The binder covers a mixed surface of acyl carrier protein: a helical face rich in glutamate and arginine, a neighbouring loop that carries leucine and phenylalanine, and an acidic patch on a second helix. The binder is an antibody Fv. Structures and outcomes alike are computed rather than measured, and every effect comes from comparing predicted interfaces.

Target sequence: MSDDIEQRIYELVRRYDGVYLFKQKMLSPQIDIDSDLNFDDDEAAALMEEFFAEFNVARGPFSIDTYYPPEPSLGAILNPFNKRQVPVVPDFTLGMLIESARAGRWLYE

Starting design: VH: EVQLQQSGPELVQPGASVKISCKTSGYAAIFRSIHWVKQSHGKSLEWIGGINTKTDETSYKQSFKDKATLTVDKSSSTAYMELNSLTSEDSAVYYCATNGFNYWGQGTLVTVSA VL: DILLTQSPAILSVSPGERVSFSCRASQSVENFLHWFQQRINGSPRLLIEYAKTLMSGIPSRFSGSGSGTDFTLTINSVESEDIADYYCQQILEAPFTFGSGTKLEIK

Backbone model:
Amino acid sequence: MSDDIEQRIYELVRRYDGVYLFKQKMLSPQIDIDSDLNFDDDEAAALMEEFFAEFNVARGPFSIDTYYPPEPSLGAILNPFNKRQVPVVPDFTLGMLIESARAGRWLYE
Amino acid sequence: EVQLQQSGPELVQPGASVKISCKTSGYAAIFRSIHWVKQSHGKSLEWIGGINTKTDETSYKQSFKDKATLTVDKSSSTAYMELNSLTSEDSAVYYCATNGFNYWGQGTLVTVSA
Amino acid sequence: DILLTQSPAILSVSPGERVSFSCRASQSVENFLHWFQQRINGSPRLLIEYAKTLMSGIPSRFSGSGSGTDFTLTINSVESEDIADYYCQQILEAPFTFGSGTKLEIK
Repeated sequence: MSDDIEQRIYELVRRYDGVYLFKQKMLSPQIDIDSDLNFDDDEAAALMEEFFAEFNVARGPFSIDTYYPPEPSLGAILNPFNKRQVPVVPDFTLGMLIESARAGRWLYE
Repeated sequence: EVQLQQSGPELVQPGASVKISCKTSGYAAIFRSIHWVKQSHGKSLEWIGGINTKTDETSYKQSFKDKATLTVDKSSSTAYMELNSLTSEDSAVYYCATNGFNYWGQGTLVTVSA
Repeated sequence: DILLTQSPAILSVSPGERVSFSCRASQSVENFLHWFQQRINGSPRLLIEYAKTLMSGIPSRFSGSGSGTDFTLTINSVESEDIADYYCQQILEAPFTFGSGTKLEIK
């Protein structure tokens, strides 16, 4: 029933991952867009815009900044009394896209 | 909208070099690699090589390793292919394409005059 | 290098007929095969990615099938705008070779 969705998402990702210089990479639901595929925020944002449109997935609370938080200001970094909150960056995996496509809406906060 | 705009036709002498450009627009960040393809008149398509637009890593078909040089200017979102030591066998249309081969330039005709 | 053999070289059919294009790889390429259309004076146009997936904007009369070494592109009811050359390409490993093409003619 949803096997086609998983493969279609991998095909979409390969359009953006795009390093076909030697041999195809193996993709799986555990692959992280940032840490495993090394997408920057522009690439990931473009991928997600095409994902929402192509798979008719309601965007919901999705924000690219959840997974690519802005860098703290220089003043905040250099202030010795600033309790810098190091953001916990959540996982951003292909499985999350697959499950959201099956649901018809972005499932993660 | 994604577009790949190639430089115009070239008429060159044998032994010369030519540098073909491929400017990407729309979502330049989505073009992690650019591939180059040769099509001689009335013949099939032949993959020349590709370049990773982030790392500058290249891959070439063996027969093109000494013929073609691929580069990228990241600031202008433009990929280049230089063909050296041109002969009549290099006369062809040359295409650039994105990493999934899903978007193609319009082609650049190179004619090497006798 | 992985060789792709397309047959026949020319297909000549009447409008409305079903036509199939064959592509055979010299070794398994799994599902890593693309199909392209190239009209006269045009750039290649990706029709089918990964053997079976129809690209956005391509008419539903086009379909792809096969895996491993034997692949088929099908047009279930040919229209005059389908006059073109058709190519397969393997994208499993470099060099990313193309087939020799099949020319579609309309009687």

Numbering runs sequentially along each chain, with no antibody scheme applied. Binder residues are marked heavy or light, and the rest belong to the target. At the start, the heavy chain reaches L21, F22 and the acidic region around E43, while the light chain lies over E11, R14 and the loop through Q24. Each variant is made from the working design, the best so far, and compared with it.

Heavy I30Y, in CDR-H1, leaves computed binding about level. The isoleucine only grazes R15, whereas the tyrosine rests against the target's Y16. Aromatic rings often pair well, but this added contact brings no clear benefit, and the working design keeps isoleucine.

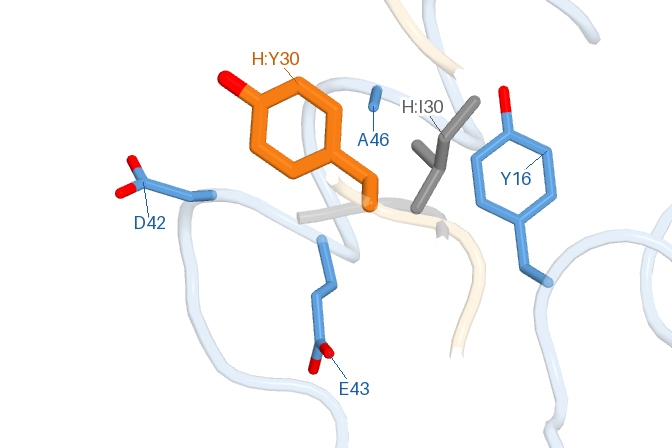
Heavy I30Y near target Y16, D42, E43 and A46, with the old side chain gray, the new one orange and target residues blue, as in all the close-ups. The close-ups each come from a single predicted structure, whose polar contacts are dashed; the description keeps to bonds found in a majority of the models.

With light Y50K and light T53V together in CDR-L2, the modelled interface deteriorates. The tyrosine lies across E11 and R14, while the lysine keeps only E11 and forms no salt bridge. Valine lacks the threonine hydroxyl that hydrogen-bonds to E11, and loses touch with the target. Either loss could account for the result, and neither mutation is kept.

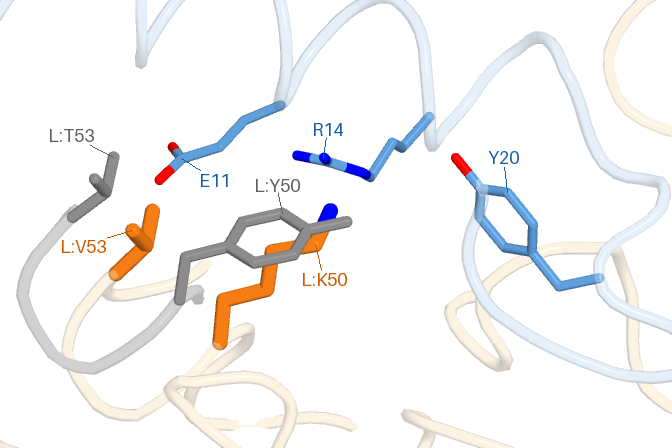
Light Y50K and T53V with target E11, R14 and Y20.

Heavy S59Y in CDR-H2, paired with heavy N102S in CDR-H3, is predicted to be harmless. The tyrosine still meets L21 and F22 but gives up the serine's hydrogen bond to the L21 backbone, and heavy E57 loses contact with F22. Neither residue at heavy 102 engages the target consistently. The larger ring may simply trade one interaction for another, and the pair is not adopted.

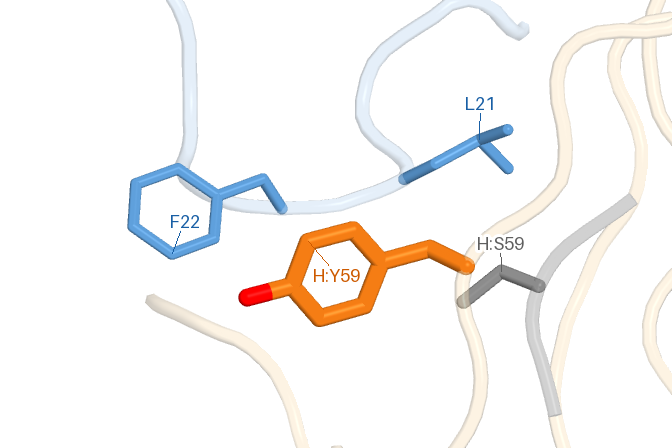
Heavy S59Y beside target L21 and F22.

Heavy R32N, in CDR-H1, makes little difference to the prediction. The arginine looks important, with salt bridges to D17 and E43, contact with F39 and hydrogen bonds to the L37 and N38 backbone. Asparagine instead bonds to the Y16 backbone and touches G18, while light E93 gains a salt bridge to K23. The arginine stays, but its network appears replaceable, perhaps because exposed salt bridges barely repay the cost of shedding water.

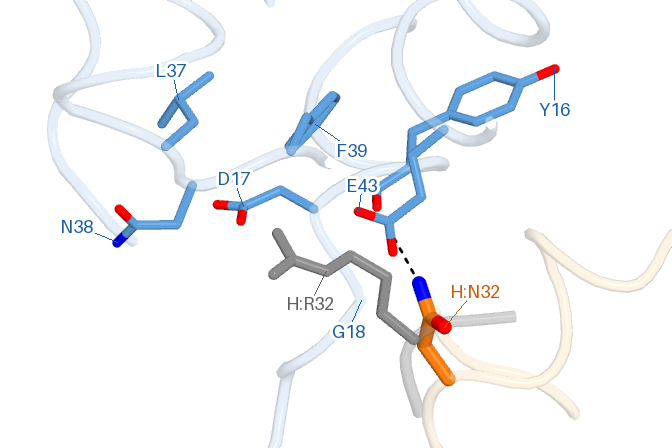
Heavy R32N among target Y16, D17, G18, L37, N38, F39 and E43.

For light I91L, in CDR-L3, computed binding is essentially unchanged. Both residues hydrogen-bond to Q24 through their own backbone, which a swap between these isomers can preserve. Light F96 loses contact with Y20 at no evident cost, and isoleucine remains.

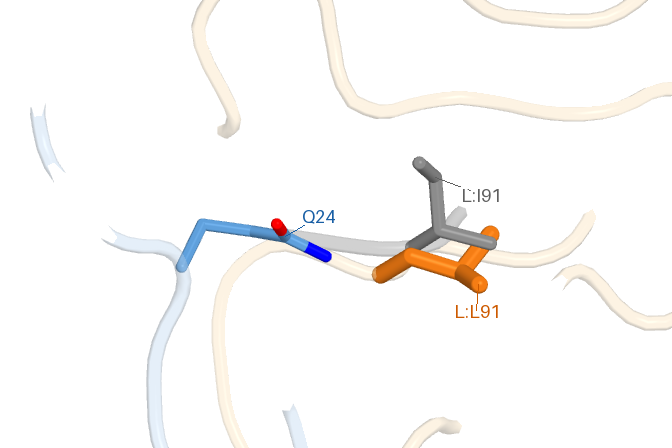
Light I91L next to target Q24.

Heavy N102L with light T53R gives a predicted gain. The leucine lies against R15, where the asparagine had no lasting contact. The arginine replaces a hydrogen bond to E11 with salt bridges to E11 and E54, although it also comes near the positive R15. A long cationic side chain plausibly suits these carboxylates, but this variant cannot divide the credit. Both mutations enter the working design.

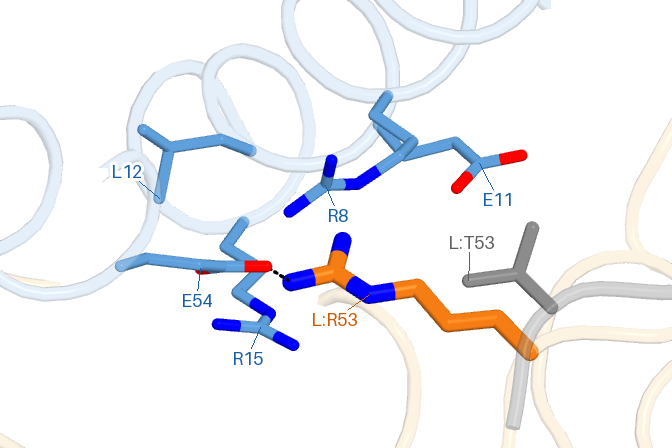
Light T53R with target R8, E11, L12, R15 and E54.

The variant carrying heavy N52V and light R53E comes out behind in the prediction. In CDR-H2, the valine makes firmer contact with L21 than the asparagine does. The glutamate, however, forfeits the salt bridges to E11 and E54 and puts a negative charge beside E11. That reversal is the likelier cause, though it is not tested alone. The pair is dropped.

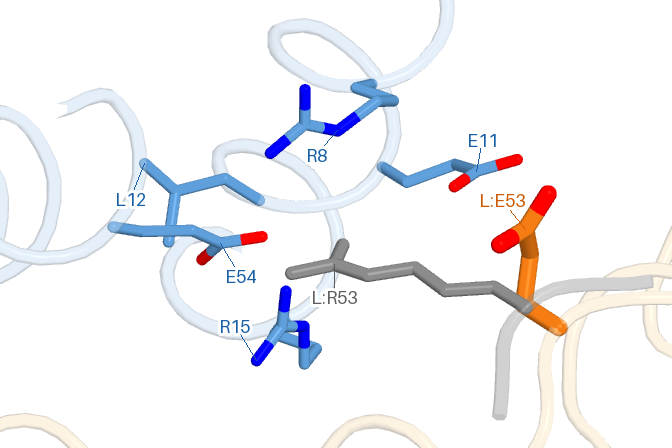
Light R53E with target R8, E11, L12, R15 and E54.

Heavy S59R is neutral in the prediction. Like the earlier tyrosine, arginine keeps contact with L21 and F22 but lacks the serine's bond to the L21 backbone. Heavy E57 also loses both of those neighbours. Heavy 59 seems to accept large side chains without profiting from them, so serine is retained.

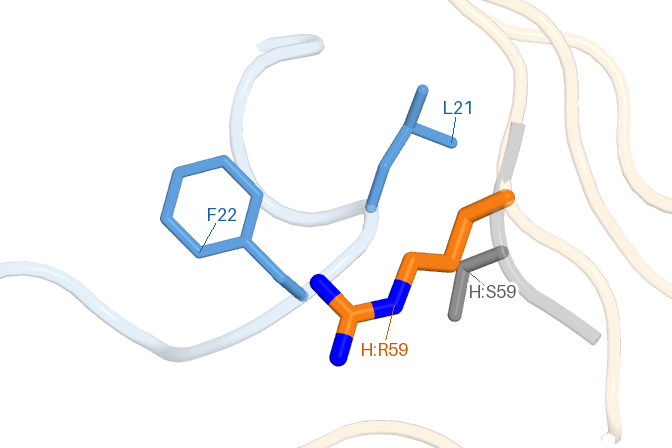
Heavy S59R beside target L21 and F22.

With heavy R32W, computed binding goes up. The arginine's salt bridges to D17 and E43 give way to an indole that lies against R15 and Y16, with a hydrogen bond to the R15 backbone. Next door, heavy F31 now reaches D42, E43 and A46, while heavy S33 and heavy N99 let go of G18. Since asparagine at this position only matches arginine, the gain probably comes from the broad ring and the rearranged contacts, more than from removing the charge. Tryptophan is carried forward.

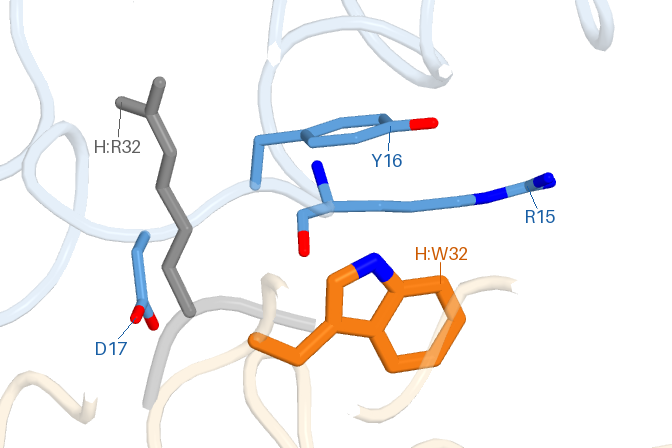
Heavy R32W with target R15, Y16 and D17, the old binder laid onto the new pose.

Light R53T, a return to the starting residue, is predicted to be harmful. In the current working design the arginine forms salt bridges with D4 and E11 and lies along R8, despite their shared charge. Threonine offers just its hydrogen bond to E11, and across the interface heavy F31 loses D42, E43 and A46. This single mutation shows that the arginine contributes in its own right, probably through its charge and reach. It stays.

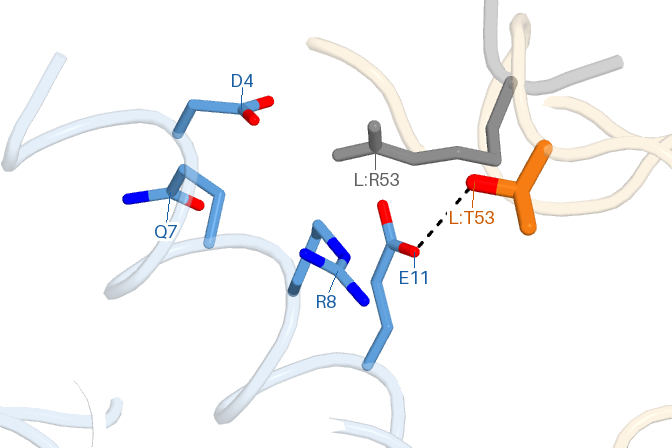
Light R53T with target D4, Q7, R8 and E11.

Heavy T58W and heavy N99D together bring a predicted loss. Heavy 58, in CDR-H2, hardly reaches L21 and F22 as either residue. In CDR-H3, the asparagine hydrogen-bonds to the R14 backbone and contacts Y20, whereas the aspartate only skims that area. Aspartate cannot donate a side-chain hydrogen bond, which may matter here. The binder also shifts on the target and heavy F31 leaves the acidic helix, so the cause is hard to assign. Neither mutation is kept.

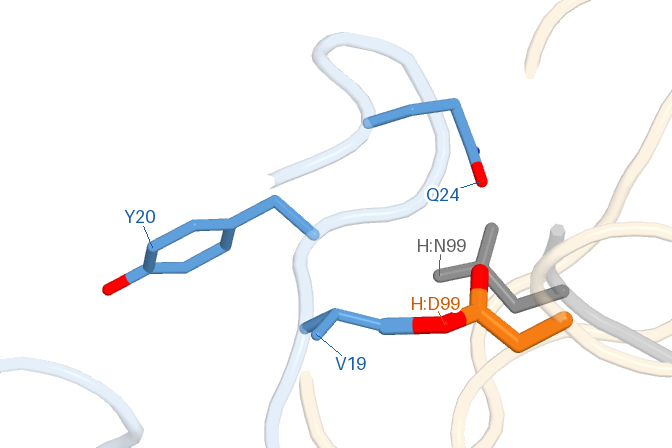
Heavy N99D with target V19, Y20 and Q24, the old binder laid onto the new pose.

When heavy N99G is combined with the framework mutation light E49Q, the modelled interface improves. Glycine gives up the asparagine's contacts with R14 and Y20 and only brushes R15. Glutamine removes a negative charge that sits close to E11. Heavy A28 gains contact with the target's E50, and heavy W32 loses its backbone hydrogen bond to R15. Relief of repulsion and extra room in CDR-H3 are both plausible reasons, and they remain unseparated. The working design takes both mutations.

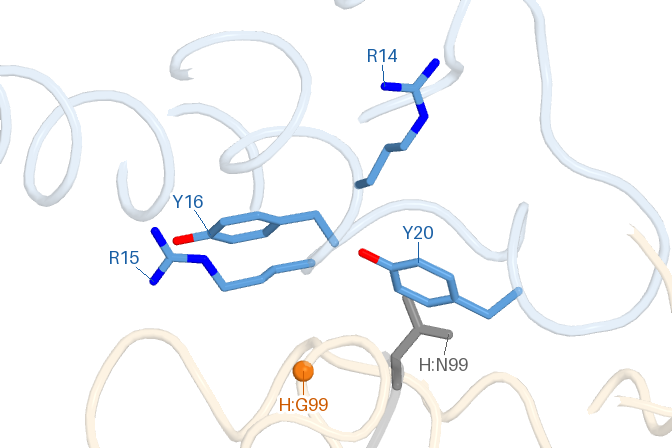
Heavy N99G with target R14, R15, Y16 and Y20.

Heavy W32Y plus heavy G50I sends computed binding down. The tyrosine leaves the tryptophan's place against R15 and Y16, instead hydrogen-bonding to D40 and touching E43. The isoleucine adds contact with L21 from CDR-H2, but heavy Y27 loses A46, heavy E57 loses F22, and the salt bridge from light E93 to K23 disappears. Loss of the indole or crowding at heavy 50 could be responsible, and both mutations are set aside.

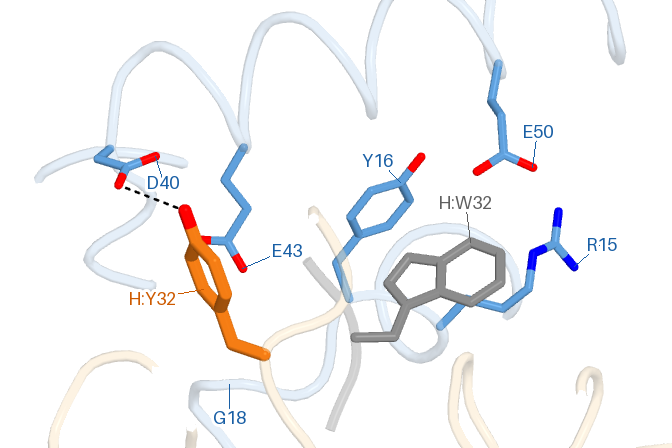
Heavy W32Y with target R15, Y16, G18, D40, E43 and E50.

Heavy K54H, in CDR-H2, comes out about even in the prediction. Lysine forms a salt bridge with E43 and a hydrogen bond to the N38 backbone, while histidine rests on D40 and hydrogen-bonds to it. One polar attachment to this acidic patch seems as useful as the other. Lysine remains in place.

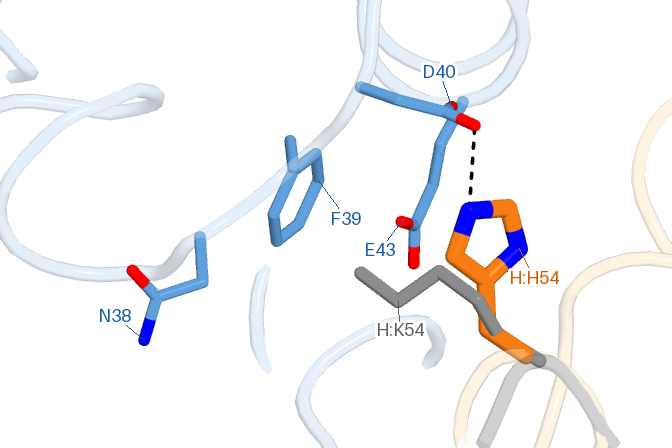
Heavy K54H with target N38, F39, D40 and E43.

Heavy I51Y with light F32Y produces a large predicted loss. Heavy 51, in CDR-H2, has only marginal contact with L21 before and after. In CDR-L1, the tyrosine keeps the phenylalanine's contacts with R14 and Q24 and adds a hydrogen bond to R14. These contacts do not explain the drop. Heavy 51 usually points into the antibody domain, so a bulky ring there might disturb the loop, but that is conjecture. The working design is unchanged.

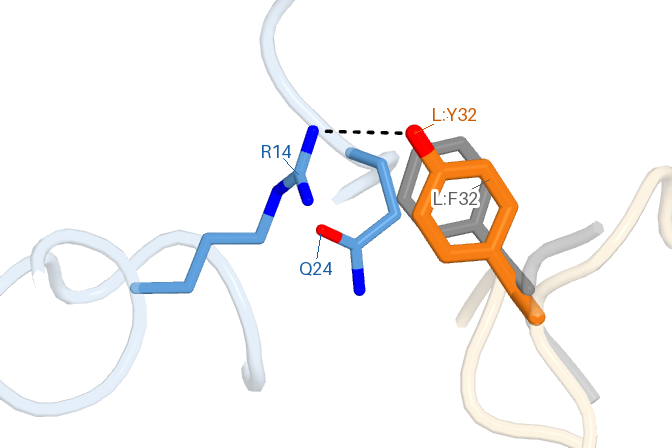
Light F32Y with target R14 and Q24.

Heavy G99R together with light F96L falls behind in the prediction. The arginine gains a salt bridge to the target's E50 but presses a positive charge against R15. In CDR-L3, leucine loses the phenylalanine's contact with L21 and scarcely reaches Y20. Heavy Y27 and heavy A28 also lose their hold on A46, E49 and E50 of the target. Repulsion and lost hydrophobic contact may both contribute, and the pair is not carried forward.

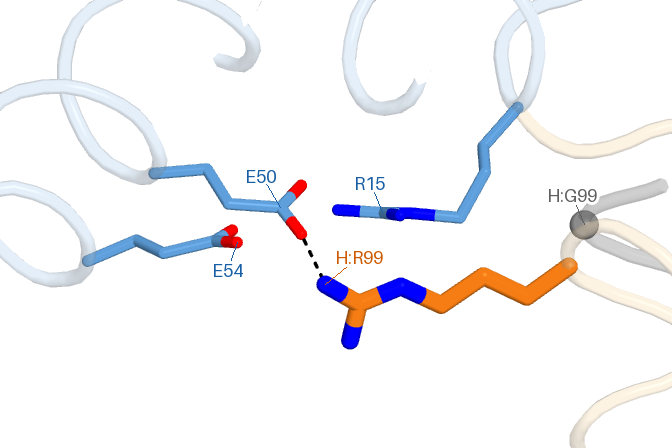
Heavy G99R with target R15, E50 and E54.

The best design overall carries heavy R32W, N99G and N102L with light E49Q and T53R. It shows a large predicted gain over the start, and its interface is modelled with confidence.

Final design: VH: EVQLQQSGPELVQPGASVKISCKTSGYAAIFWSIHWVKQSHGKSLEWIGGINTKTDETSYKQSFKDKATLTVDKSSSTAYMELNSLTSEDSAVYYCATGGFLYWGQGTLVTVSA VL: DILLTQSPAILSVSPGERVSFSCRASQSVENFLHWFQQRINGSPRLLIQYAKRLMSGIPSRFSGSGSGTDFTLTINSVESEDIADYYCQQILEAPFTFGSGTKLEIK

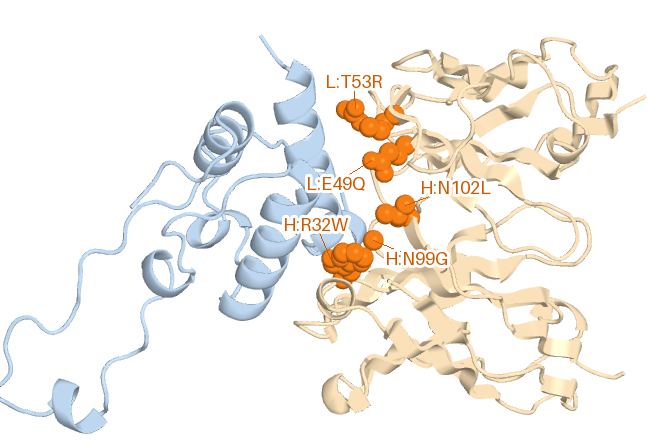
The whole final complex, with the target pale blue, the binder pale orange and the side chains that differ from the start as orange spheres.

The predictions favor two side chains most clearly, each supported by a single mutation: tryptophan at heavy 32, against R15 and Y16, and arginine at light 53, reaching D4 and E11. Glycine at heavy 99 and neutral glutamine at light 49 are favored as a pair. Leucine at heavy 102 arrives with a gain, but its own share is unknown.

Around these, the modelled interface rests on aromatic residues: heavy Y27 and F31 on the acidic helix, light Y50 and F32 around R14, and light F96 on L21. Light 91, 92 and 94 hold F22 and Q24 through backbone hydrogen bonds, and light E93 pairs with K23. Heavy 54 accepts lysine or histidine, and extra bulk at heavy 30 or 59 earns nothing evident.

The predictions argue against a short or acidic residue at light 53. More tentatively, since the evidence comes from paired mutations, they disfavor either charge at heavy 99, larger residues at heavy 50 and 51, and replacing the rings at light 50 and 96. On this surface of interleaved charges, they favor broad aromatic contact, with positive charge placed where it can reach the carboxylates around E11.